The target was the flagellar export chaperone FlgN from Actinomycetota.

Target sequence: MRLREVSDILWRERRLLELLQFKLTEEQLLVAAGRVRWLPSATREVELIMIELQRAELTRAVAVDELAIDLGLVPNPSLAELAAAAPDPWNGVFERHRHALDVAVVEVNALADESHRLLACKVDDIRAALQKVEATT

Starting antibody Fv, numbered sequentially along each chain: VH: QVQLQQPGAELVKPGASVKLSCKASGYYFGLSSIHWVKQRPGRGLEWIGRINALLGDTKYNEKFKSKATLTVDKPSSTAYMQLSSLTSEDSAVYYCARIRWLGPGAMDYWGQGTTVTVSS VL: QAVVTQESALTTSPGETVTLTCRSSTGAVTTGNYANWVQEKPDHLFTGLIGGTSNRVPGVPARFSGSLIGNKAALTITGAQTEDEAIYFCALAYNNRWVFGGGTKLTVL

Predicted structure:
Amino acid sequence: MRLREVSDILWRERRLLELLQFKLTEEQLLVAAGRVRWLPSATREVELIMIELQRAELTRAVAVDELAIDLGLVPNPSLAELAAAAPDPWNGVFERHRHALDVAVVEVNALADESHRLLACKVDDIRAALQKVEATT
Amino acid sequence: QVQLQQPGAELVKPGASVKLSCKASGYYFGLSSIHWVKQRPGRGLEWIGRINALLGDTKYNEKFKSKATLTVDKPSSTAYMQLSSLTSEDSAVYYCARIRWLGPGAMDYWGQGTTVTVSS
Amino acid sequence: QAVVTQESALTTSPGETVTLTCRSSTGAVTTGNYANWVQEKPDHLFTGLIGGTSNRVPGVPARFSGSLIGNKAALTITGAQTEDEAIYFCALAYNNRWVFGGGTKLTVL
């Protein structure tokens, strides 16, 4: 059933977004703890989840276009348009997915900005420490 | 503070190539696509193409497919556009702009543009 | 290839509501065209206002809104201010390729 298939993809995206929030938080904690050795690994894990999310978005786009045909919608409908056109109870299912995704996206964006800021500050701290060593030698 | 930094000017000879840079700062570079836009005096804006900063995949305006090549260097957070076989038609200002993945879908931040002058 | 058409110039006054439009040669503009609105101020200062038809960029004043009106994308400025004097470009996506309109010069007297 195409409705369930799209919902399953949306559940995977929601789980990946939650994991991404966790991995960004781990990165921030490693910066705060001064665990410079592990930062490349933490960044790599964040990137891998971002890659999986972008691939899931492509999979969803294909499934949504097929579902749009079944619902009599134009290609590339928004999740809001899907929810409005979907039969009960799927209209409510997709609306809950839309809200959950909106909330998760806001949180991921905030965490990513903070992680970037902390990483940039750490690079500056290392640079300043190296200048001190040079001045005393 | 999100910034896209571009060099101000490039003077090049007809038939040569030029590689324009767009250095991003203030955000996670992999969370964006970088779009390139051409502006000639009095002629508005033309979209050239875009590159996904994480995956490196590209899309091109067919008009520019044989003219422009887009690349990224993730470690330096820099996008590049190479323009080949330059003619006077390529004299223009070239902008980079980002669309943030998981954002409002807008070209929200733009570089200040690189003026390319093709002259013999 | 698609052509995107905008008014060449509009004039308004401070406090007035003005609507700029963006028409596609291929038919009605839909949410699938992901309409973008970009402001150009003097010295080639470009900033994005709206993406995805109606999604305001964080930090853009609430007086800017995007919508679909009569088969066109629209940018509405509710209560125009003198600093809104600028050139406004729309862009529409077709199969993940973008086409810009010619731009609308907005004058605020």
């Amino acid at each position: 059933m195409r409705l369930r298939e799209v919902s399953d993809i949306l559940w995977r995206e929601r789980r990946l977004l939650e994991l991404l929030q966790f991995k960004l938080t781990e990165e921030q904690l490693l910066v705060a703890a001064g665990r410079v050795r592990w930062l490349p690994s933490a960044t790599r894990e964040v990137e891998l989840i971002m890659i999986e999310l972008q691939r899931a978005e492509l999979t969803r786009a294909v499934a949504v276009d097929e579902l749009a045909i079944d619902l009599g919608l134009v290609p590339n409908p928004s999740l809001a348009e899907l929810a409005a056109a979907a039969p009960d109870p799927w209209n409510g299912v997709f609306e809950r997915h839309r809200h959950a995704l909106d909330v998760a996206v806001v949180e991921v964006n905030a965490l990513a900005d903070e992680s970037h800021r902390l990483l940039a500050c750490k690079v500056d701290d290392i640079r300043a420490a190296l200048q001190k060593v040079e001045a005393t030698t | 503070q999100v910034q896209l930094q571009q060099p101000g000017a490039e003077l090049v000879k007809p038939g040569a190539s030029v590689k324009l840079s767009c250095k991003a700062s203030g955000y996670y570079f992999g969370l964006s696509s970088i779009h390139w836009v051409k502006q000639r005096p009095g002629r508005g804006l033309e979209w050239i193409g875009r590159i996904n900063a994480l995956l490196g995949d590209t899309k091109y305006n067919e008009k520019f497919k044989s003219k422009a090549t887009l690349t990224v260097d993730k470690p330096s957070s820099t996008a590049y556009m190479q323009l080949s076989s330059l003619t006077s038609e390529d004299s223009a200002v070239y902008y980079c702009a980002r669309i943030r993945w998981l954002g409002p879908g807008a070209m929200d931040y733009w570089g200040q543009g690189t003026t390319v002058t093709v002259s013999s | 290839q698609a052509v995107v058409t905008q008014e060449s110039a509009l004039t308004t006054s401070p406090g007035e509501t003005v609507t700029l439009t963006c028409r596609s040669s291929t038919g009605a503009v839909t949410t699938g065209n992901y309409a973008n609105w970009v402001q150009e101020k003097p010295d080639h200062l470009f900033t994005g206002l709206i993406g995805g038809t109606s999604n305001r960029v964080p930090g853009v004043p609430a007086r800017f809104s995007g919508s679909l009106i009569g088969n066109k994308a629209a940018l509405t400025i509710t209560g125009a201010q003198t600093e809104d004097e600028a050139i406004y470009f729309c862009a529409l996506a077709y199969n993940n390729r973008w086409v810009f309109g010619g731009g609308t010069k907005l004058t605020v007297l």

All structures and effects described here were computed, by comparing predicted interfaces, and none was measured.

The first variant swapped L to F at heavy-chain position 102, in CDR-H3, and predicted binding was greatly reduced. The leucine had rested against target V105 and made a backbone hydrogen bond to target N109. Phenylalanine kept both and also reached target L17, L20 and V108, but heavy-chain Y28 lost touch with target M50, and heavy-chain W101 lost its hydrogen bond to target E57. The larger ring may have found its extra contacts by displacing other parts of the binder.

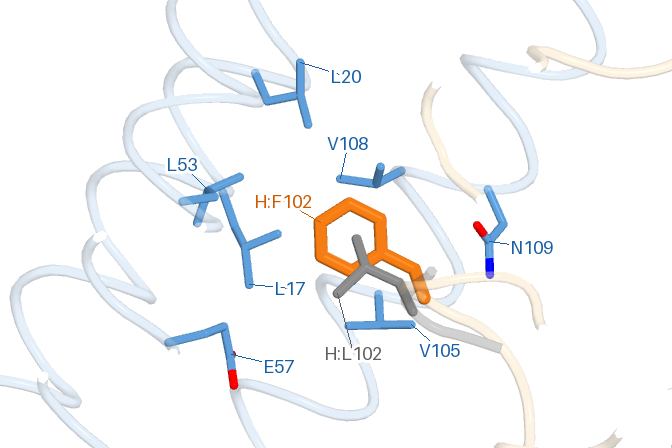
Heavy-chain L to F at position 102, with the old side chain in gray, the new one in orange and target residues, including L17, L20, V105 and N109, in blue. Here and below, any dashes link polar atoms that lie close in one sampled model; the text follows the consensus of the predictions, so the two can differ.

Swapping L to S at the same position also scored far below the parent, still the starting design. Serine stayed near target V105 and hydrogen-bonded to target E57, but the backbone bond to N109 disappeared. Heavy-chain W101 shifted from target M50 and Q54 toward L17, and new polar contacts elsewhere did not compensate. Together, these variants suggested that the site suited a medium-sized aliphatic side chain.

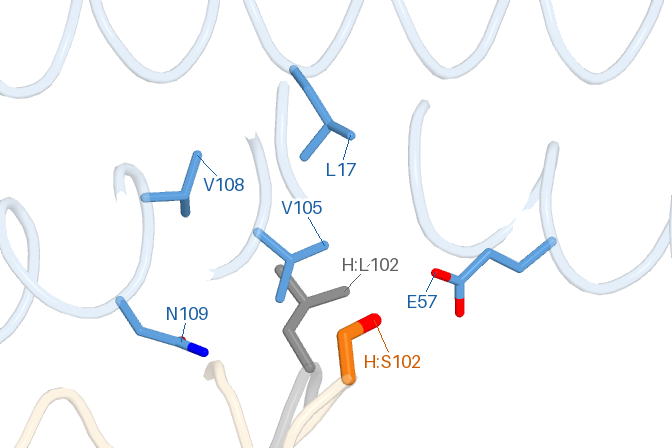
Heavy-chain L to S at position 102, near target E57, V105 and N109.

With N to G at heavy-chain position 52, in CDR-H2, the design was expected to be a weaker binder. The asparagine had hydrogen-bonded to target Q54, whereas glycine made no stable contact. Removal of that polar pairing was the simplest explanation.

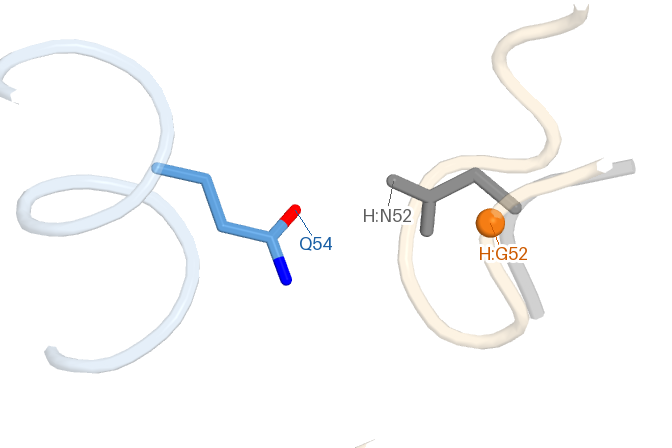
Heavy-chain N to G at position 52, opposite target Q54.

A swap of Y to Q at heavy-chain position 27, in CDR-H1, left predicted binding much weaker. The tyrosine had formed a backbone hydrogen bond to target H116, and the variant could not be placed reliably on the target. Since glutamine offers the same backbone, that contact alone did not explain the loss.

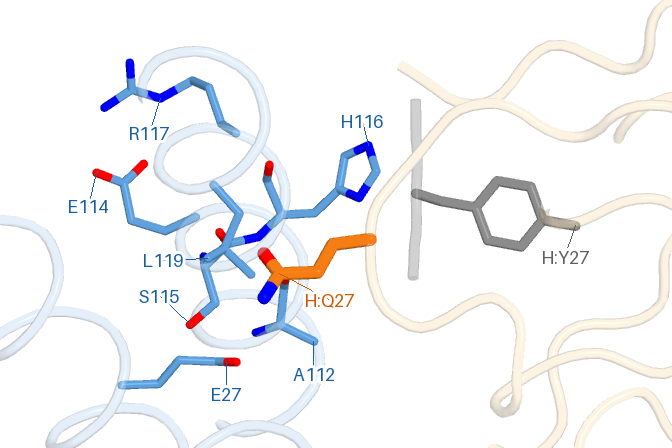
Heavy-chain Y to Q at position 27, with the variant laid onto the parent's pose near target S115, H116 and R117.

Predicted binding was reduced by W to Q at heavy-chain position 101, in CDR-H3. Tryptophan had lain across target M50, L53, Q54 and E57, and hydrogen-bonded to E57. Glutamine touched only Q54, with which it formed a hydrogen bond. That bond was probably a poor exchange for covering the nonpolar surface around M50.

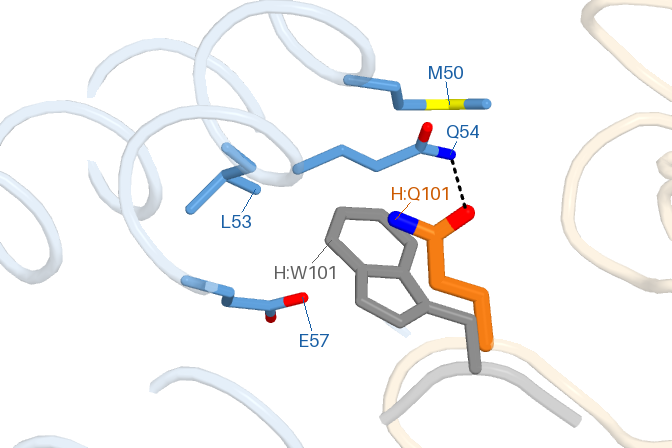
Heavy-chain W to Q at position 101, facing target M50, L53, Q54 and E57.

The variant with R to G at heavy-chain position 100 scored far below the parent. This CDR-H3 arginine had made a salt bridge with target D113 and a hydrogen bond to target N109. With glycine, the complex had no dependable predicted arrangement. The charge pair may have anchored the loop, although glycine's flexibility could also have contributed.

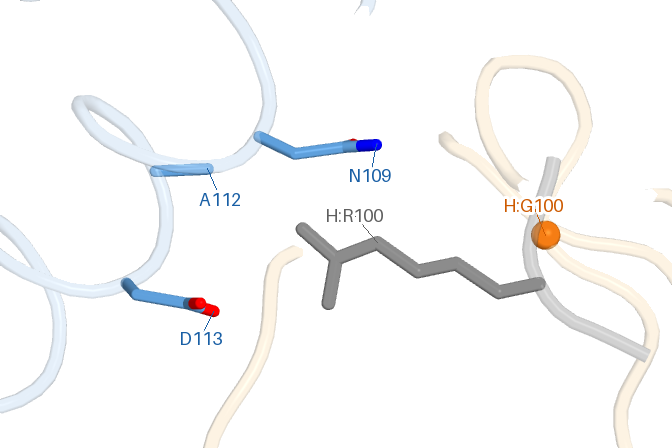
Heavy-chain R to G at position 100, near target N109, A112 and D113.

When heavy-chain position 101 was swapped from W to L, predicted binding was improved, and this variant became the parent. Of the tryptophan's partners, leucine retained only target M50, which heavy-chain L102 now touched as well, while heavy-chain Y28 left it. Heavy-chain G26 gained a backbone hydrogen bond to target H116, and heavy-chain K74 a salt bridge with target E47, though both had also appeared in the low-scoring serine variant. The comparison with glutamine suggested that position 101 needed hydrophobic character, and that a compact side chain let the loop settle better.

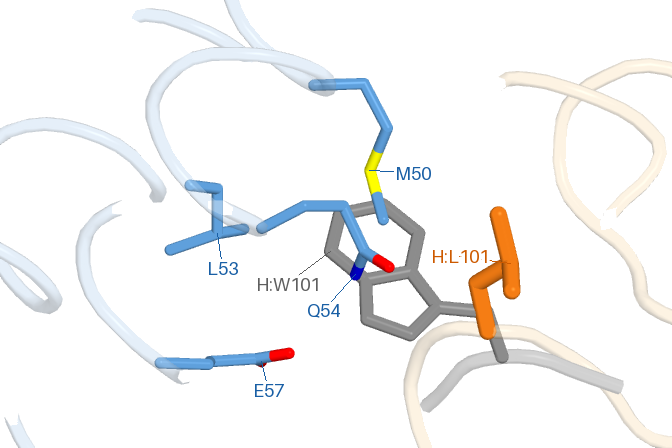
Heavy-chain W to L at position 101, beside target M50, L53, Q54 and E57.

The next variant combined G to K at heavy-chain position 30 with A to V at light-chain position 93, and was expected to be a much weaker binder. Neither original residue had a persistent target contact, nor did the valine in CDR-L3. The lysine, in CDR-H1, lay against target E47 and formed a salt bridge with it. However, heavy-chain K74 lost its own bridge to E47, and the hydrogen bonds from heavy-chain Y28 to target E27 and heavy-chain G26 to target H116 vanished. The new charge pair may merely have replaced an existing one, but the loss could not be assigned to either swap alone.

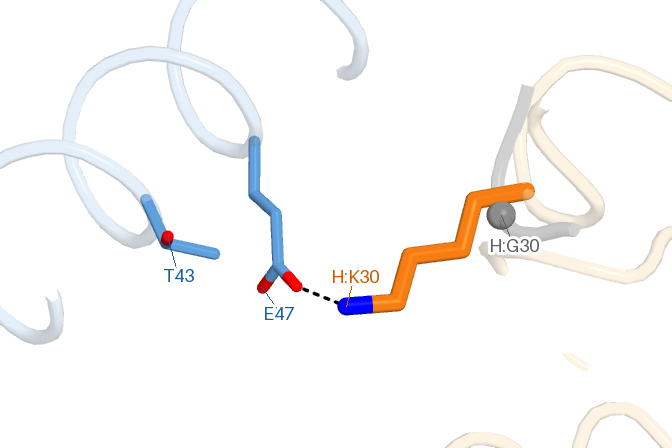
Heavy-chain G to K at position 30, near target T43 and E47.

Predicted binding fell sharply with L to T at heavy-chain position 54. This CDR-H2 leucine had nestled against target E47, M50 and I51, and the threonine variant gave no trustworthy docked structure. Shorter and more polar, threonine was probably unable to cover this largely hydrophobic stretch of helix.

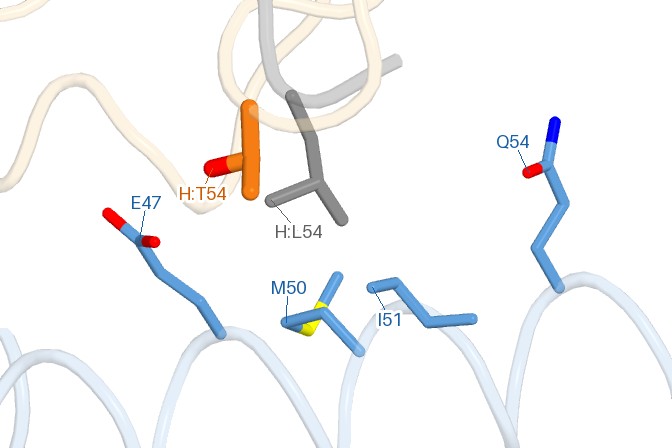
Heavy-chain L to T at position 54, against target E47, M50 and I51.

Swapping Y to R at heavy-chain position 28, in CDR-H1, gave stronger predicted binding, and the swap was carried forward. Tyrosine had hydrogen-bonded to target E27 and leaned on both E27 and A112. Arginine formed a salt bridge with E27 and touched target V46. Elsewhere, heavy-chain L101 reached target Q54 and the backbone of light-chain G32 bonded to target E81, while the bond from heavy-chain G26 to target H116 was lost. Meeting the glutamate with a positive charge was the likely advantage.

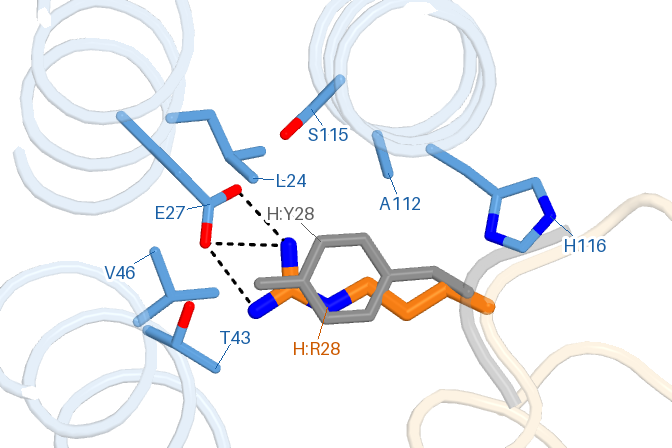
Heavy-chain Y to R at position 28, with target E27, V46 and A112.

A variant carrying R to N at heavy-chain position 100 and T to S at light-chain position 31 scored far below the new parent. Asparagine hydrogen-bonded to target N109 but could not reproduce the salt bridge with D113, and heavy-chain L101 and L102 lost contact with target Q54 and V105, respectively. In CDR-L1, the threonine's hydrogen bond to target S78 gave way to one from serine to target E81. Loss of the arginine was a plausible cause, given the earlier glycine result, but the light-chain swap was never tested alone.

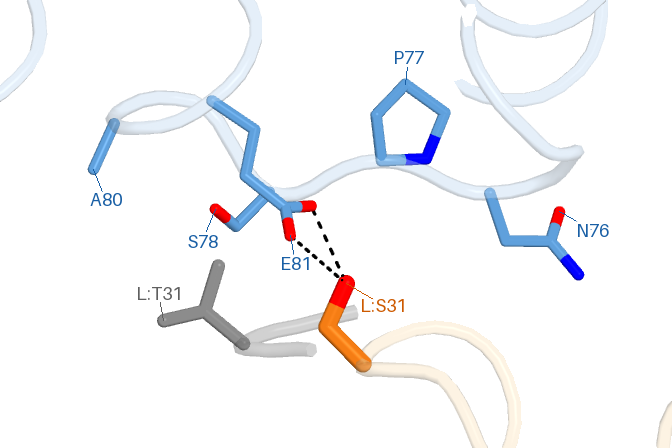
Light-chain T to S at position 31, near target S78 and E81.

With Y to G at heavy-chain position 27, predicted binding was greatly reduced. The parent's backbone bond to target H116 could not be followed in the variant, whose placement was uncertain. As glutamine had behaved similarly, the tyrosine ring may have supported the shape of CDR-H1, a role that target contacts would not reveal.

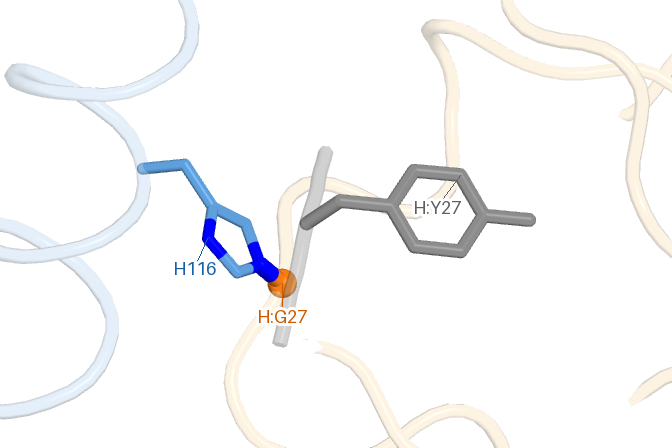
Heavy-chain Y to G at position 27, next to target H116.

The swap of L to F at heavy-chain position 55, in CDR-H2, scored below the parent. Phenylalanine kept the leucine's contacts with target I51 and Q54 and added M50. Its neighbours gave ground, however, as heavy-chain N52 lost its hydrogen bond to Q54 and heavy-chain L54 came away from I51. The ring appeared to crowd a loop that already fitted well.

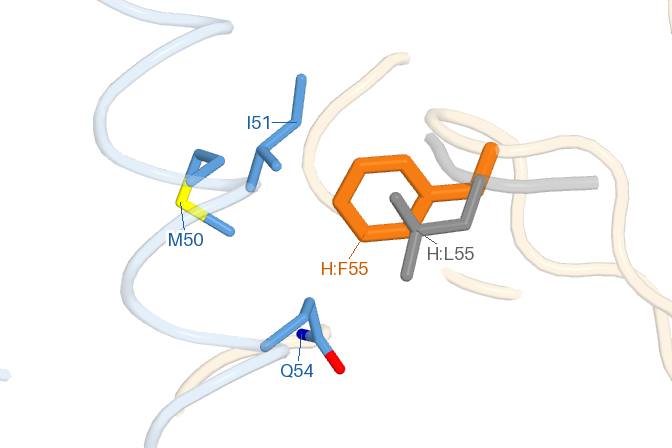
Heavy-chain L to F at position 55, over target M50, I51 and Q54.

Two heavy-chain swaps made together, R to K at position 28 and R to Q at position 100, produced a design expected to be a far weaker binder. The arginines had formed salt bridges with target E27 and D113, respectively, and no reliable binding mode emerged without them. Lysine preserved the charge at position 28, whereas glutamine removed it at position 100, making the latter the likelier cause. The pairing left open whether lysine alone would have been tolerated.

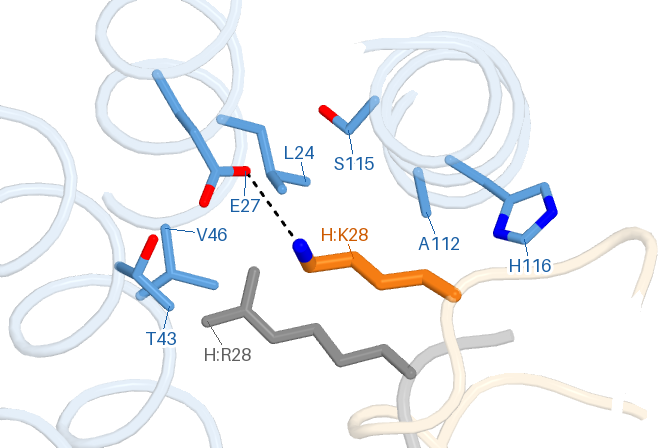
Heavy-chain R to K at position 28, near target E27, V46 and A112.

Swapping L to F at heavy-chain position 31, together with G to K at heavy-chain position 105, improved predicted binding, and both swaps were kept. In CDR-H1, the leucine had touched only target M50, whereas phenylalanine spread over a hydrophobic patch formed by L20, V46, M50, V108 and A112. Heavy-chain R28 moved from target V46 to A112, and the light-chain hydrogen bonds to the target rearranged around N76 and E81. Position 105, in CDR-H3, had no lasting target contact with either residue. The ring therefore offered the more visible explanation, although neither swap was isolated.

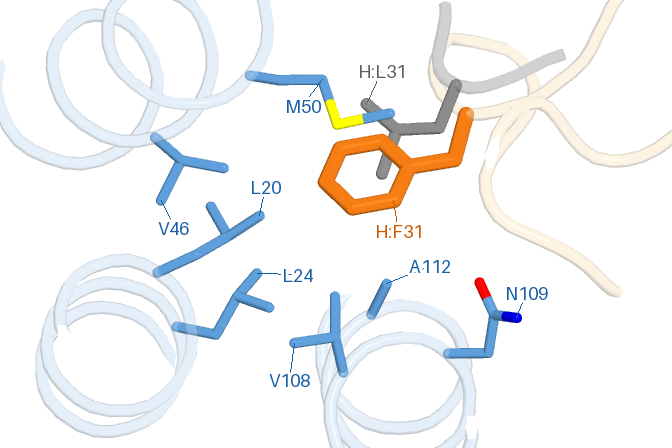
Heavy-chain L to F at position 31, among target L20, V46, M50, V108 and A112.

This last variant was the best overall. It had a confidently modelled interface and was expected to be a much stronger binder than the starting design. Its swaps were all in the heavy-chain sequence: Y to R at position 28, L to F at position 31, W to L at position 101 and G to K at position 105.

Final design: VH: QVQLQQPGAELVKPGASVKLSCKASGYRFGFSSIHWVKQRPGRGLEWIGRINALLGDTKYNEKFKSKATLTVDKPSSTAYMQLSSLTSEDSAVYYCARIRLLGPKAMDYWGQGTTVTVSS VL: QAVVTQESALTTSPGETVTLTCRSSTGAVTTGNYANWVQEKPDHLFTGLIGGTSNRVPGVPARFSGSLIGNKAALTITGAQTEDEAIYFCALAYNNRWVFGGGTKLTVL

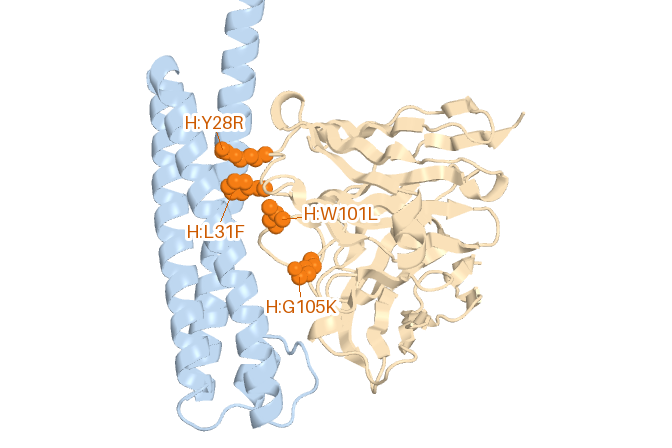
The final complex, with the target in pale blue, the binder in pale orange and the side chains that differ from the start as orange spheres.

Overall, the predictions favored a hydrophobic centre built around target M50, with leucines at heavy-chain positions 54, 55, 101 and 102 and, with less certainty, phenylalanine at heavy-chain position 31. At its edges they favored heavy-chain R28 and R100, paired with target E27 and D113. They also supported keeping heavy-chain Y27 beside target H116, and heavy-chain N52, although its bond to target Q54 was not seen in the final model. Light-chain T31 and G32 added hydrogen bonds to target N76, S78 and E81, but their importance was not separately established.

The heavy-chain swaps to avoid, by these predictions, were polar residues at positions 54, 101 and 102, phenylalanine at positions 55 and 102, and replacement of Y27 or R100. Additional contacts from one side chain were a poor guide when they came at the expense of its neighbours.